# Mutations in an antibody Fv against a Rhodobacterales DUF1289 protein

The surface that the binder covers is made largely of loops, bordered by stretches of helix. It mixes lysines and arginines with aliphatic and aromatic side chains, and belongs to a DUF1289 domain-containing protein from Rhodobacterales.

Target sequence: MGKLPSPCIDVCKYKRAGHCIACSMTKPQKKAFKQIKVAEQRAGFVQLVMAQQAVMGKFPAWPEVYARKCRKKGVAPPDLPEG

Starting Fv: VH: EVQLVESGGGLVQPGGSLRLSCAASGFTLSLYFMNWVRQAPGKGLEWVGEIGPKWLPGTTHYAESVKGRFTISRDDSKNSLYLQMNSLKTEDTAVYYCARESFYIVDGSIYFDRFAPWGQGTTVTVSS VL: DIVMTQTPLSLSVTPGQPASISCKSSQSLGESEEKVSLNWVLQKPGQSPQRLIYESSKRASGVPDRFSGSGSGTDFTLKISRVEAEDVGVYYCMQDLQPNTFGQGTKLEIK

This is the structural model for those sequences.
Amino acid sequence: MGKLPSPCIDVCKYKRAGHCIACSMTKPQKKAFKQIKVAEQRAGFVQLVMAQQAVMGKFPAWPEVYARKCRKKGVAPPDLPEG
Amino acid sequence: EVQLVESGGGLVQPGGSLRLSCAASGFTLSLYFMNWVRQAPGKGLEWVGEIGPKWLPGTTHYAESVKGRFTISRDDSKNSLYLQMNSLKTEDTAVYYCARESFYIVDGSIYFDRFAPWGQGTTVTVSS
Amino acid sequence: DIVMTQTPLSLSVTPGQPASISCKSSQSLGESEEKVSLNWVLQKPGQSPQRLIYESSKRASGVPDRFSGSGSGTDFTLKISRVEAEDVGVYYCMQDLQPNTFGQGTKLEIK
């Protein structure tokens, strides 16, 4: 399994108590993801972000856009939540 | 066509309450971010608050100057946005606008919709 | 809150000449390779505001190509290559990264 790309999908509007309305990350979380080099740690971080989305509200387009981002980088998308 | 029409403005005393309405036509209001923006006489634009779409709960926000006094809501059956203003102050005197913001997806990329109509405004005067 | 600071606050321009308006934010609105949460809005005399530029540099539908926006991070610029009489009004920058805030506005007048 290759390294998963950032959960960020270039919306970057922090209108949910400092969380992005799309990917759900905060600015510190987005920055922290860039520092993770190990594939398993990146995958774990993406799982955390998806759990965060489930709690905070799901951006309907996130699963489709993120899956495309993964495919463009040659990485199989993870199991994505139903919208 | 896409339109927004504000109503409910008027003269009110300090400490009073007023509810503004914003009727939307040509689109489903609950699918978009909606904003209230105001402009005091001879002054610039001031953002008042926003309410997020139905599918994104927890995205209602207010400017610090109105937090705790103003409440944004919507009624999906009437396709209308509301601004409930309580504990009004003379500083709240302004023309109040509602405005839409949206987004769409093209080729897996997200774009914010430039069709963000503004209403014509409704005037609130807070005076003794 | 993200503070938006515009300069100048007033601008008087001869028709056909260029104009430039600066906007600075107290926090980054997005870096050059990211979507930038900066908009420009024009309010013409006696009219409701209208959006001119979104994502720092993209023109809204129907906006003439003499309007251009640029910038990332905390520094942004709106340029009008050749000012026309219909361009008079007040120009605002607005961020939508966090709950929205406007700059103070720049009044554009014709000499």

All structures and binding outcomes here are computed, so experiments might tell a different story. Binder residues carry H: or L: for the heavy or light chain, and residues without a prefix belong to the target. Numbering is sequential along each chain and follows no antibody scheme. Each variant is built on and compared with the template, the best design so far.

## Variant 1: arginine in place of H:Glu50, threonine in place of L:Asp96

These acidic residues sit in CDR-H2 and CDR-L3. The starting Fv cannot be placed reliably on the target, so their contacts are unknown. The predicted outcome for the pair, compared with the template, is a loss.

The variant has no dependable pose either, leaving no contacts to explain the result. Both mutations are dropped.

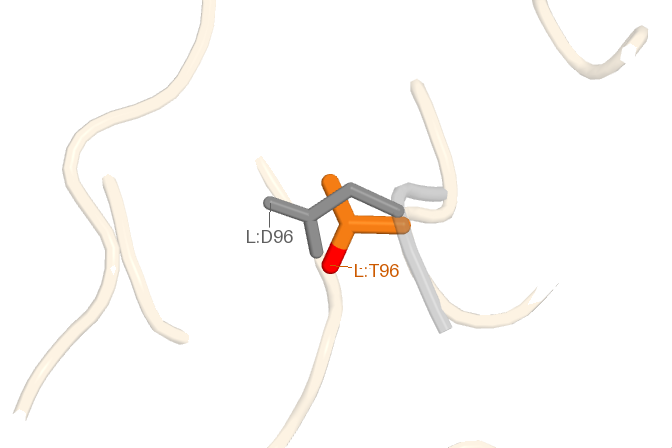
Threonine (orange) in place of L:Asp96 (gray), with the old binder laid onto the new pose; target residues would be blue, but none is near enough to draw. Throughout, dashed lines are the polar contacts of just the one model drawn; only those that persist from model to model count as bonds in the text.

## Variant 2: lysine in place of H:Pro57, asparagine in place of L:Pro99

Neither proline, one in CDR-H2 and one in CDR-L3, has assignable contacts. With both mutations installed, the Fv is predicted to be a roughly equivalent binder.

Its placement remains uncertain, and any freedom the loops gain brings no evident benefit. The starting Fv remains the template.

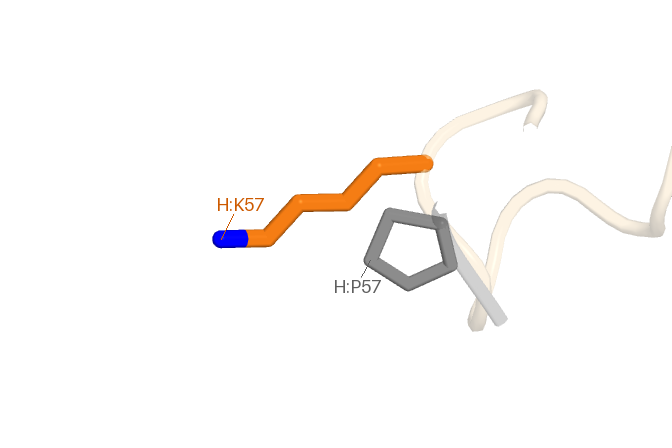
Lysine in place of H:Pro57, with the old binder laid onto the new pose and no target residue close enough to show.

## Variant 3: methionine in place of H:Gly52, tyrosine in place of L:Leu97

Both positions, again in CDR-H2 and CDR-L3 and without known partners, receive larger side chains. Once these are introduced, the modelled interaction with the target strengthens.

A credible pose now emerges. H:Met52 rests against Lys15, while L:Tyr97 lies against Tyr14 and Lys27 and forms a backbone-to-backbone hydrogen bond with Tyr14. The added surface probably helps anchor the Fv, though the two contributions cannot be separated. This variant becomes the template.

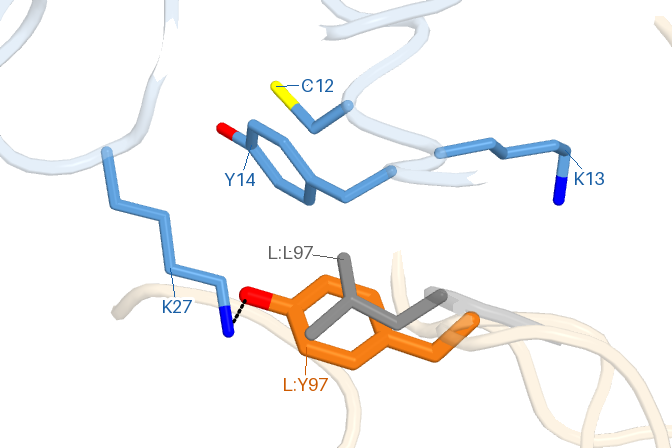
Tyrosine in place of L:Leu97, with target Cys12, Lys13, Tyr14 and Lys27.

## Variant 4: glutamate in place of H:Leu56, tyrosine in place of L:Ser37

H:Leu56 in CDR-H2 leans on Arg16 and Gly57, and L:Ser37 in CDR-L1 just grazes Cys12 and Lys13. The model's output for this pair is impaired binding.

The pose becomes unreliable again. A charge may be a poor substitute for leucine's nonpolar surface, or tyrosine may crowd the serine's site, but no contacts are available to decide. The template stands.

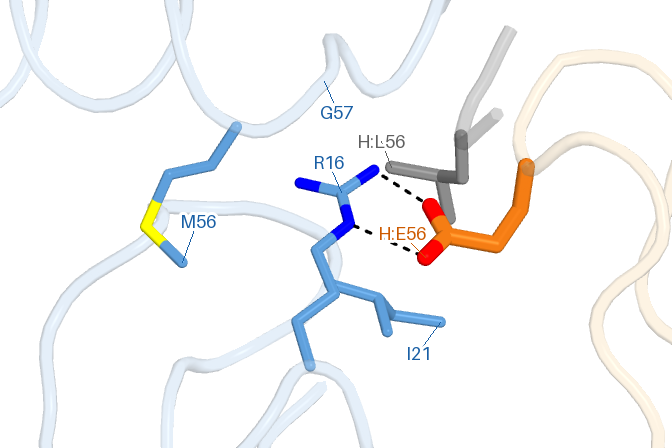
Glutamate in place of H:Leu56, with target Arg16, Ile21, Met56 and Gly57.

## Variant 5: tyrosine in place of H:Trp55, tryptophan in place of H:Phe103

H:Trp55 in CDR-H2 covers Phe59 and Pro60, and H:Phe103 in CDR-H3 meets Phe59 and Ala61. The entry for this exchange of aromatics is a large predicted improvement on the template.

H:Tyr55 keeps both partners and adds a main-chain hydrogen bond to the backbone of Lys58. H:Trp103 spans Phe59, Pro60 and Ala61. Elsewhere, H:Glu101 gains a salt bridge with Lys15 and H:Ile110 reaches Ala61, while H:Ile105 leaves Val65. Together, the resized rings seem to fit better around Phe59 and Pro60. Both mutations carry forward.

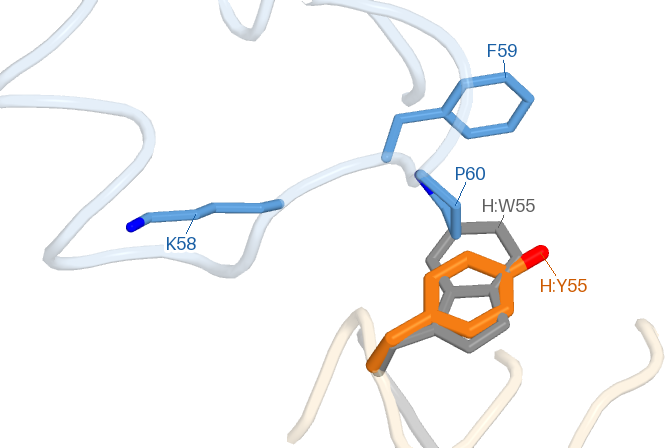
Tyrosine in place of H:Trp55, with target Lys58, Phe59 and Pro60.

## Variant 6: tyrosine in place of H:Phe112, leucine in place of L:Gln98

H:Phe112 in CDR-H3 nestles among Val11, Lys13, Ile21 and Phe59. L:Gln98 in CDR-L3 hydrogen-bonds to Lys27. After these mutations, the binder shows a large loss in predicted affinity relative to the template.

The pose shifts. H:Tyr112 has only a hydrogen bond to Lys13, while L:Leu98 touches Tyr14 and bonds through its backbone to Lys15. H:Tyr55 loses Lys58, Phe59 and Pro60. The added hydroxyl may be unwelcome in a mostly nonpolar site, although losing the glutamine's bond could also matter. Neither mutation is kept.

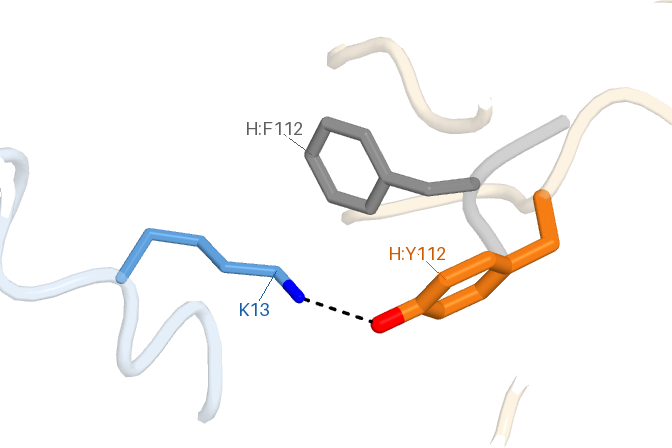
Tyrosine in place of H:Phe112, with target Lys13 and the old binder laid onto the new pose.

## Variant 7: valine in place of H:Tyr55

The tyrosine lies over Phe59 and Pro60 and pairs its backbone with that of Lys58. Measured against the template's prediction, the computed outcome for valine is a large loss.

H:Val55 only brushes Lys58 and Pro60, and H:Pro57 loses its backbone hydrogen bond to Arg16. This single mutation shows that the position matters in its own right. Tryptophan and tyrosine both cover Phe59 and Pro60, and valine is probably too short to do so. Tyrosine stays.

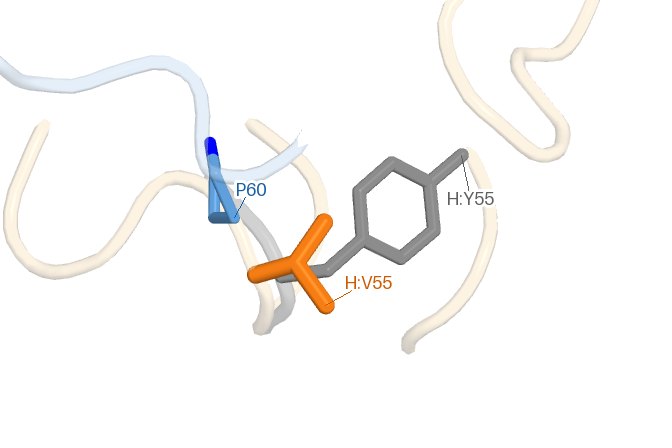
Valine in place of H:Tyr55, with target Pro60 and the old binder laid onto the new pose.

## Variant 8: leucine in place of H:Gly108, tyrosine in place of H:Ile110

In CDR-H3, H:Gly108 skims Val65 and Arg68, while H:Ile110 contacts Ile9, Val11, Phe59, Ala61 and Val65. With the larger residues installed, the Fv is expected to be a far inferior binder.

H:Leu108 reaches Arg68, but H:Tyr110 retains only Val11 and Phe59. H:Trp103 also loses Pro60, H:Ile105 loses Ala61, and H:Phe112 loses Phe59. Extra bulk at one or both positions plausibly unseats the loop from this hydrophobic patch. The template is unchanged.

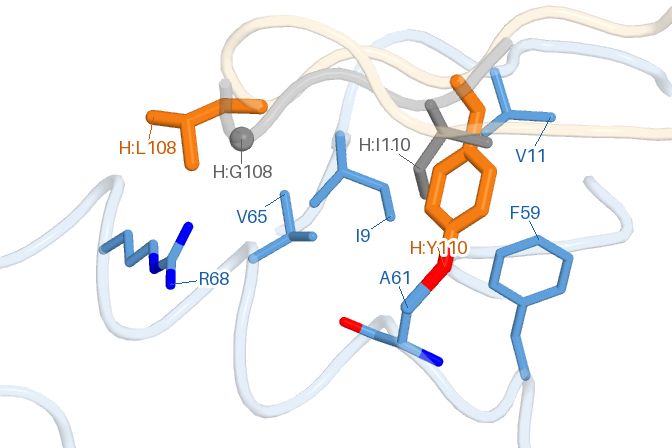
Tyrosine in place of H:Ile110 and leucine in place of H:Gly108, with target Ile9, Val11, Phe59, Ala61, Val65 and Arg68.

## Variant 9: asparagine in place of H:Pro57

This CDR-H2 proline hydrogen-bonds through its backbone to Arg16. Once asparagine is introduced, the computed interaction strengthens.

H:Asn57 hydrogen-bonds to the target backbone at Val55 and Met56. H:Leu56 moves from Arg16 to Lys58, and H:Thr59 gives up a hydrogen bond to Arg16. The short amide appears well placed to engage the end of a target helix, which proline's ring cannot do. The earlier lysine here, paired with another mutation in an Fv without a settled pose, offers little comparison. Asparagine joins the template.

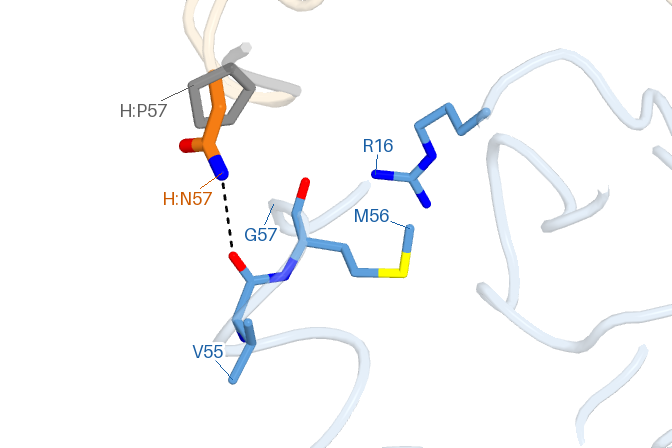
Asparagine in place of H:Pro57, with target Arg16, Val55, Met56 and Gly57.

## Variant 10: glycine in place of H:Asp107, valine in place of H:Ile110

H:Asp107 in CDR-H3 makes marginal contact with Arg68, and H:Ile110 still meets Ile9, Val11, Phe59, Ala61 and Val65. For these smaller residues, the model returns essentially unaltered binding.

H:Gly107 stays at the fringe of Arg68, and H:Val110 keeps Val11 and Phe59. L:Tyr97 gains a hydrogen bond to Lys27, while H:His61 and H:Glu101 lose polar links to Lys15. Valine retains the same partners as tyrosine in variant 8, which suggests that the loss there comes from disturbing neighbouring residues. The mutations are not adopted.

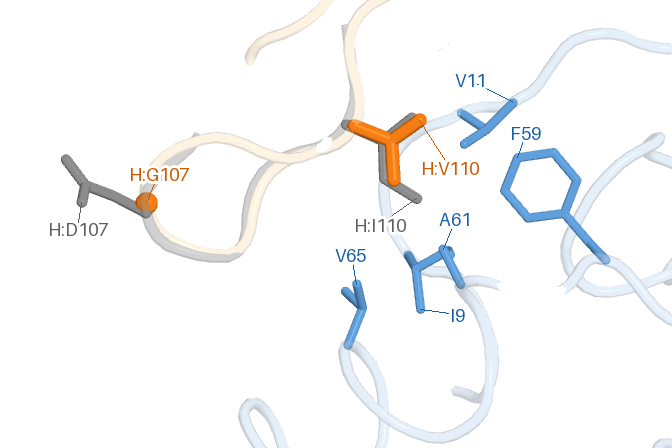
Valine in place of H:Ile110 and glycine in place of H:Asp107, with target Ile9, Val11, Phe59, Ala61 and Val65.

## Variant 11: serine in place of H:Phe112, tryptophan in place of L:Tyr97

H:Phe112 sits among Val11, Lys13, Ile21 and Phe59. L:Tyr97 touches Cys12, Tyr14 and Lys27 and holds its backbone bond to Tyr14. This pair is entered as a steep predicted regression from the template.

No trustworthy pose remains. Serine probably leaves the phenylalanine's site unfilled, though the bulkier tryptophan may share responsibility. Both are discarded.

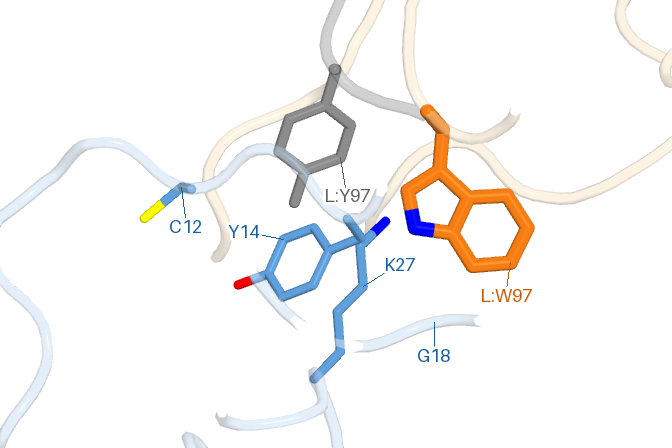
Tryptophan in place of L:Tyr97, with target Cys12, Tyr14, Gly18 and Lys27.

## Variant 12: tyrosine in place of H:Phe112, arginine in place of L:Tyr97

The same two rings change, one from the site around Val11 and Ile21, the other from beside Cys12, Tyr14 and Lys27. Afterward, the binder's computed affinity falls far below the template's.

In a shifted pose, H:Tyr112 hardly reaches Lys13, and H:Tyr55 again loses Lys58, Phe59 and Pro60. L:Arg97 preserves the backbone bond and contact with Tyr14 and Lys27, but brings positive charge near Lys27 and Lys30. Repulsion may therefore compound a poor fit of H:Tyr112. The template holds.

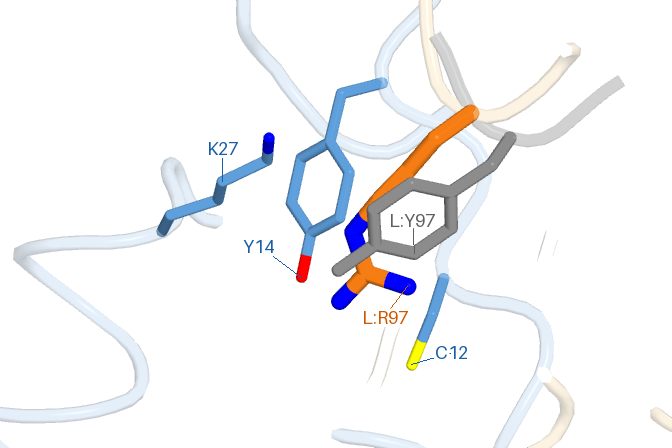
Arginine in place of L:Tyr97, with target Cys12, Tyr14 and Lys27.

## Variant 13: serine in place of H:Leu56

The leucine now lies along Gly57 and Lys58. With the template as the reference, the predicted outcome for serine is a large loss.

H:Ser56 hydrogen-bonds to the backbone of Lys58, H:His61 gains contact with Arg16, and the H:Asp107 backbone bonds to Arg68. These additions apparently cannot replace leucine's nonpolar bulk, a reading that also fits the glutamate in variant 4. Leucine is retained.

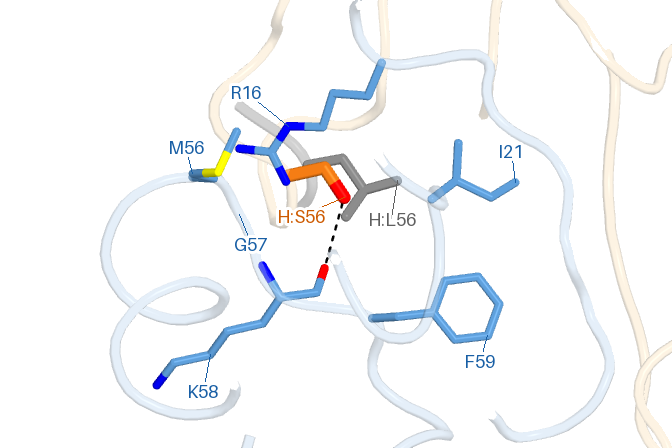
Serine in place of H:Leu56, with target Arg16, Ile21, Met56, Gly57, Lys58 and Phe59.

## Variant 14: tyrosine in place of H:Phe112, asparagine in place of L:Lys35

H:Phe112 contacts Val11, Lys13, Ile21 and Phe59, while L:Lys35 in CDR-L1 rests on Asp10. With both mutations installed, the Fv is predicted to be a much poorer binder.

H:Tyr112 touches and hydrogen-bonds to Lys13, and L:Asn35 meets Cys12. The pose moves, breaking the H:Tyr55 bond to Lys58 and pulling H:Leu56 off Gly57 and Lys58. H:Tyr112 is never tested alone, but a similar result with three different partners points to its hydroxyl as the likely cause. Neither mutation carries forward.

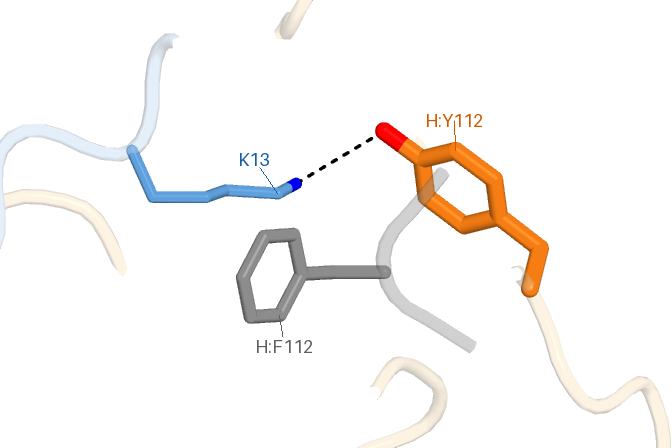
Tyrosine in place of H:Phe112, with target Lys13 and the old binder overlaid on the new pose.

## Variant 15: glycine in place of L:Glu34, leucine in place of L:Tyr97

L:Glu34 in CDR-L1 sits near the similarly charged Asp10. L:Tyr97, here returned to its starting identity, contacts Cys12, Tyr14 and Lys27. Once both mutations are introduced, the modelled interaction weakens.

L:Gly34 has no consistent partner. L:Leu97 keeps the backbone bond to Tyr14 but lacks the ring's packing. L:Gln98 also loses its bond to Lys27, and H:Leu56 leaves Lys58. Lost aromatic contact probably outweighs any relief of repulsion, and the template is kept.

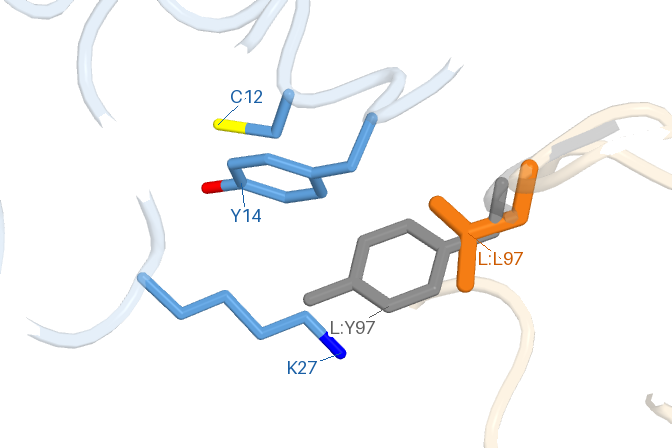
Leucine in place of L:Tyr97, with target Cys12, Tyr14 and Lys27.

## Variant 16: glutamate in place of L:Gln98, aspartate in place of L:Asn100

These CDR-L3 amides hydrogen-bond to Lys27 and Lys15, respectively. The model's output for the corresponding acids is improved binding.

L:Glu98 forms a salt bridge with Lys27, and L:Asp100 forms one with Lys15. H:Met52, H:Leu56 and H:His61 gain contact with Arg16, although H:His61 lets go of Lys15. Each acid keeps nearly the same shape while adding a charge opposite to its partner's, which likely explains their joint benefit. Both are kept.

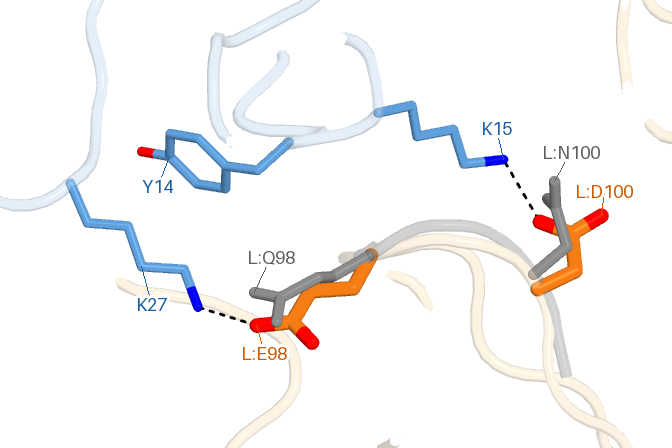
Glutamate in place of L:Gln98 and aspartate in place of L:Asn100, with target Tyr14, Lys15 and Lys27.

## The resulting Fv and the target's preferences

Variant 16 is the best design overall, with a confidently modelled interface and far better predicted binding than the start. It carries H:Met52, H:Tyr55, H:Asn57, H:Trp103, L:Tyr97, L:Glu98 and L:Asp100.

Final Fv: VH: EVQLVESGGGLVQPGGSLRLSCAASGFTLSLYFMNWVRQAPGKGLEWVGEIMPKYLNGTTHYAESVKGRFTISRDDSKNSLYLQMNSLKTEDTAVYYCARESWYIVDGSIYFDRFAPWGQGTTVTVSS VL: DIVMTQTPLSLSVTPGQPASISCKSSQSLGESEEKVSLNWVLQKPGQSPQRLIYESSKRASGVPDRFSGSGSGTDFTLKISRVEAEDVGVYYCMQDYEPDTFGQGTKLEIK

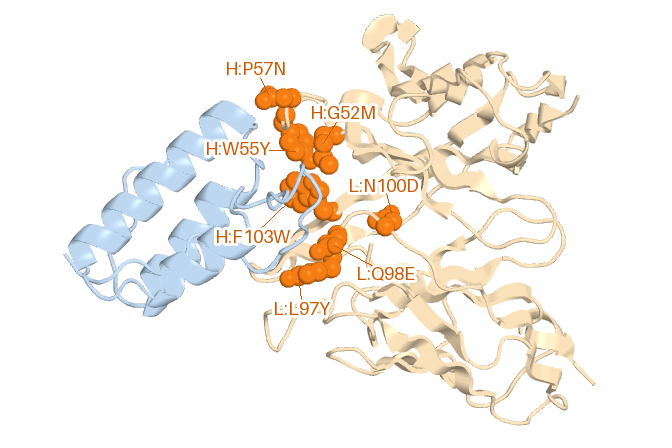
The whole final complex, with the target in pale blue, the binder in pale orange and side chains that differ from the start as orange spheres.

On the heavy chain, the predictions favor closely fitted nonpolar side chains around Phe59: aromatics at H:55 and H:103, isoleucine or valine at H:110, and phenylalanine at H:112. Beside these, they favor leucine at H:56, asparagine at H:57 to bond with the target backbone, and methionine at H:52 against Lys15, Arg16 and Ile21.

On the light chain, they favor tyrosine at L:97 against Tyr14, with acids facing the surrounding lysines. In the final model, L:Asp96 pairs with Lys13, L:Asp100 with Lys15, L:Glu98 with Lys27 and L:Glu31 with Lys30.

The changes most clearly disfavored, because they are tested alone, are valine at H:55 and serine at H:56. Paired mutations also argue against tyrosine or serine at H:112, added bulk at H:108 and H:110, and arginine or leucine at L:97. Across this surface, the predictions favor adding hydrogen bonds and complementary charges only where the nonpolar packing stays intact.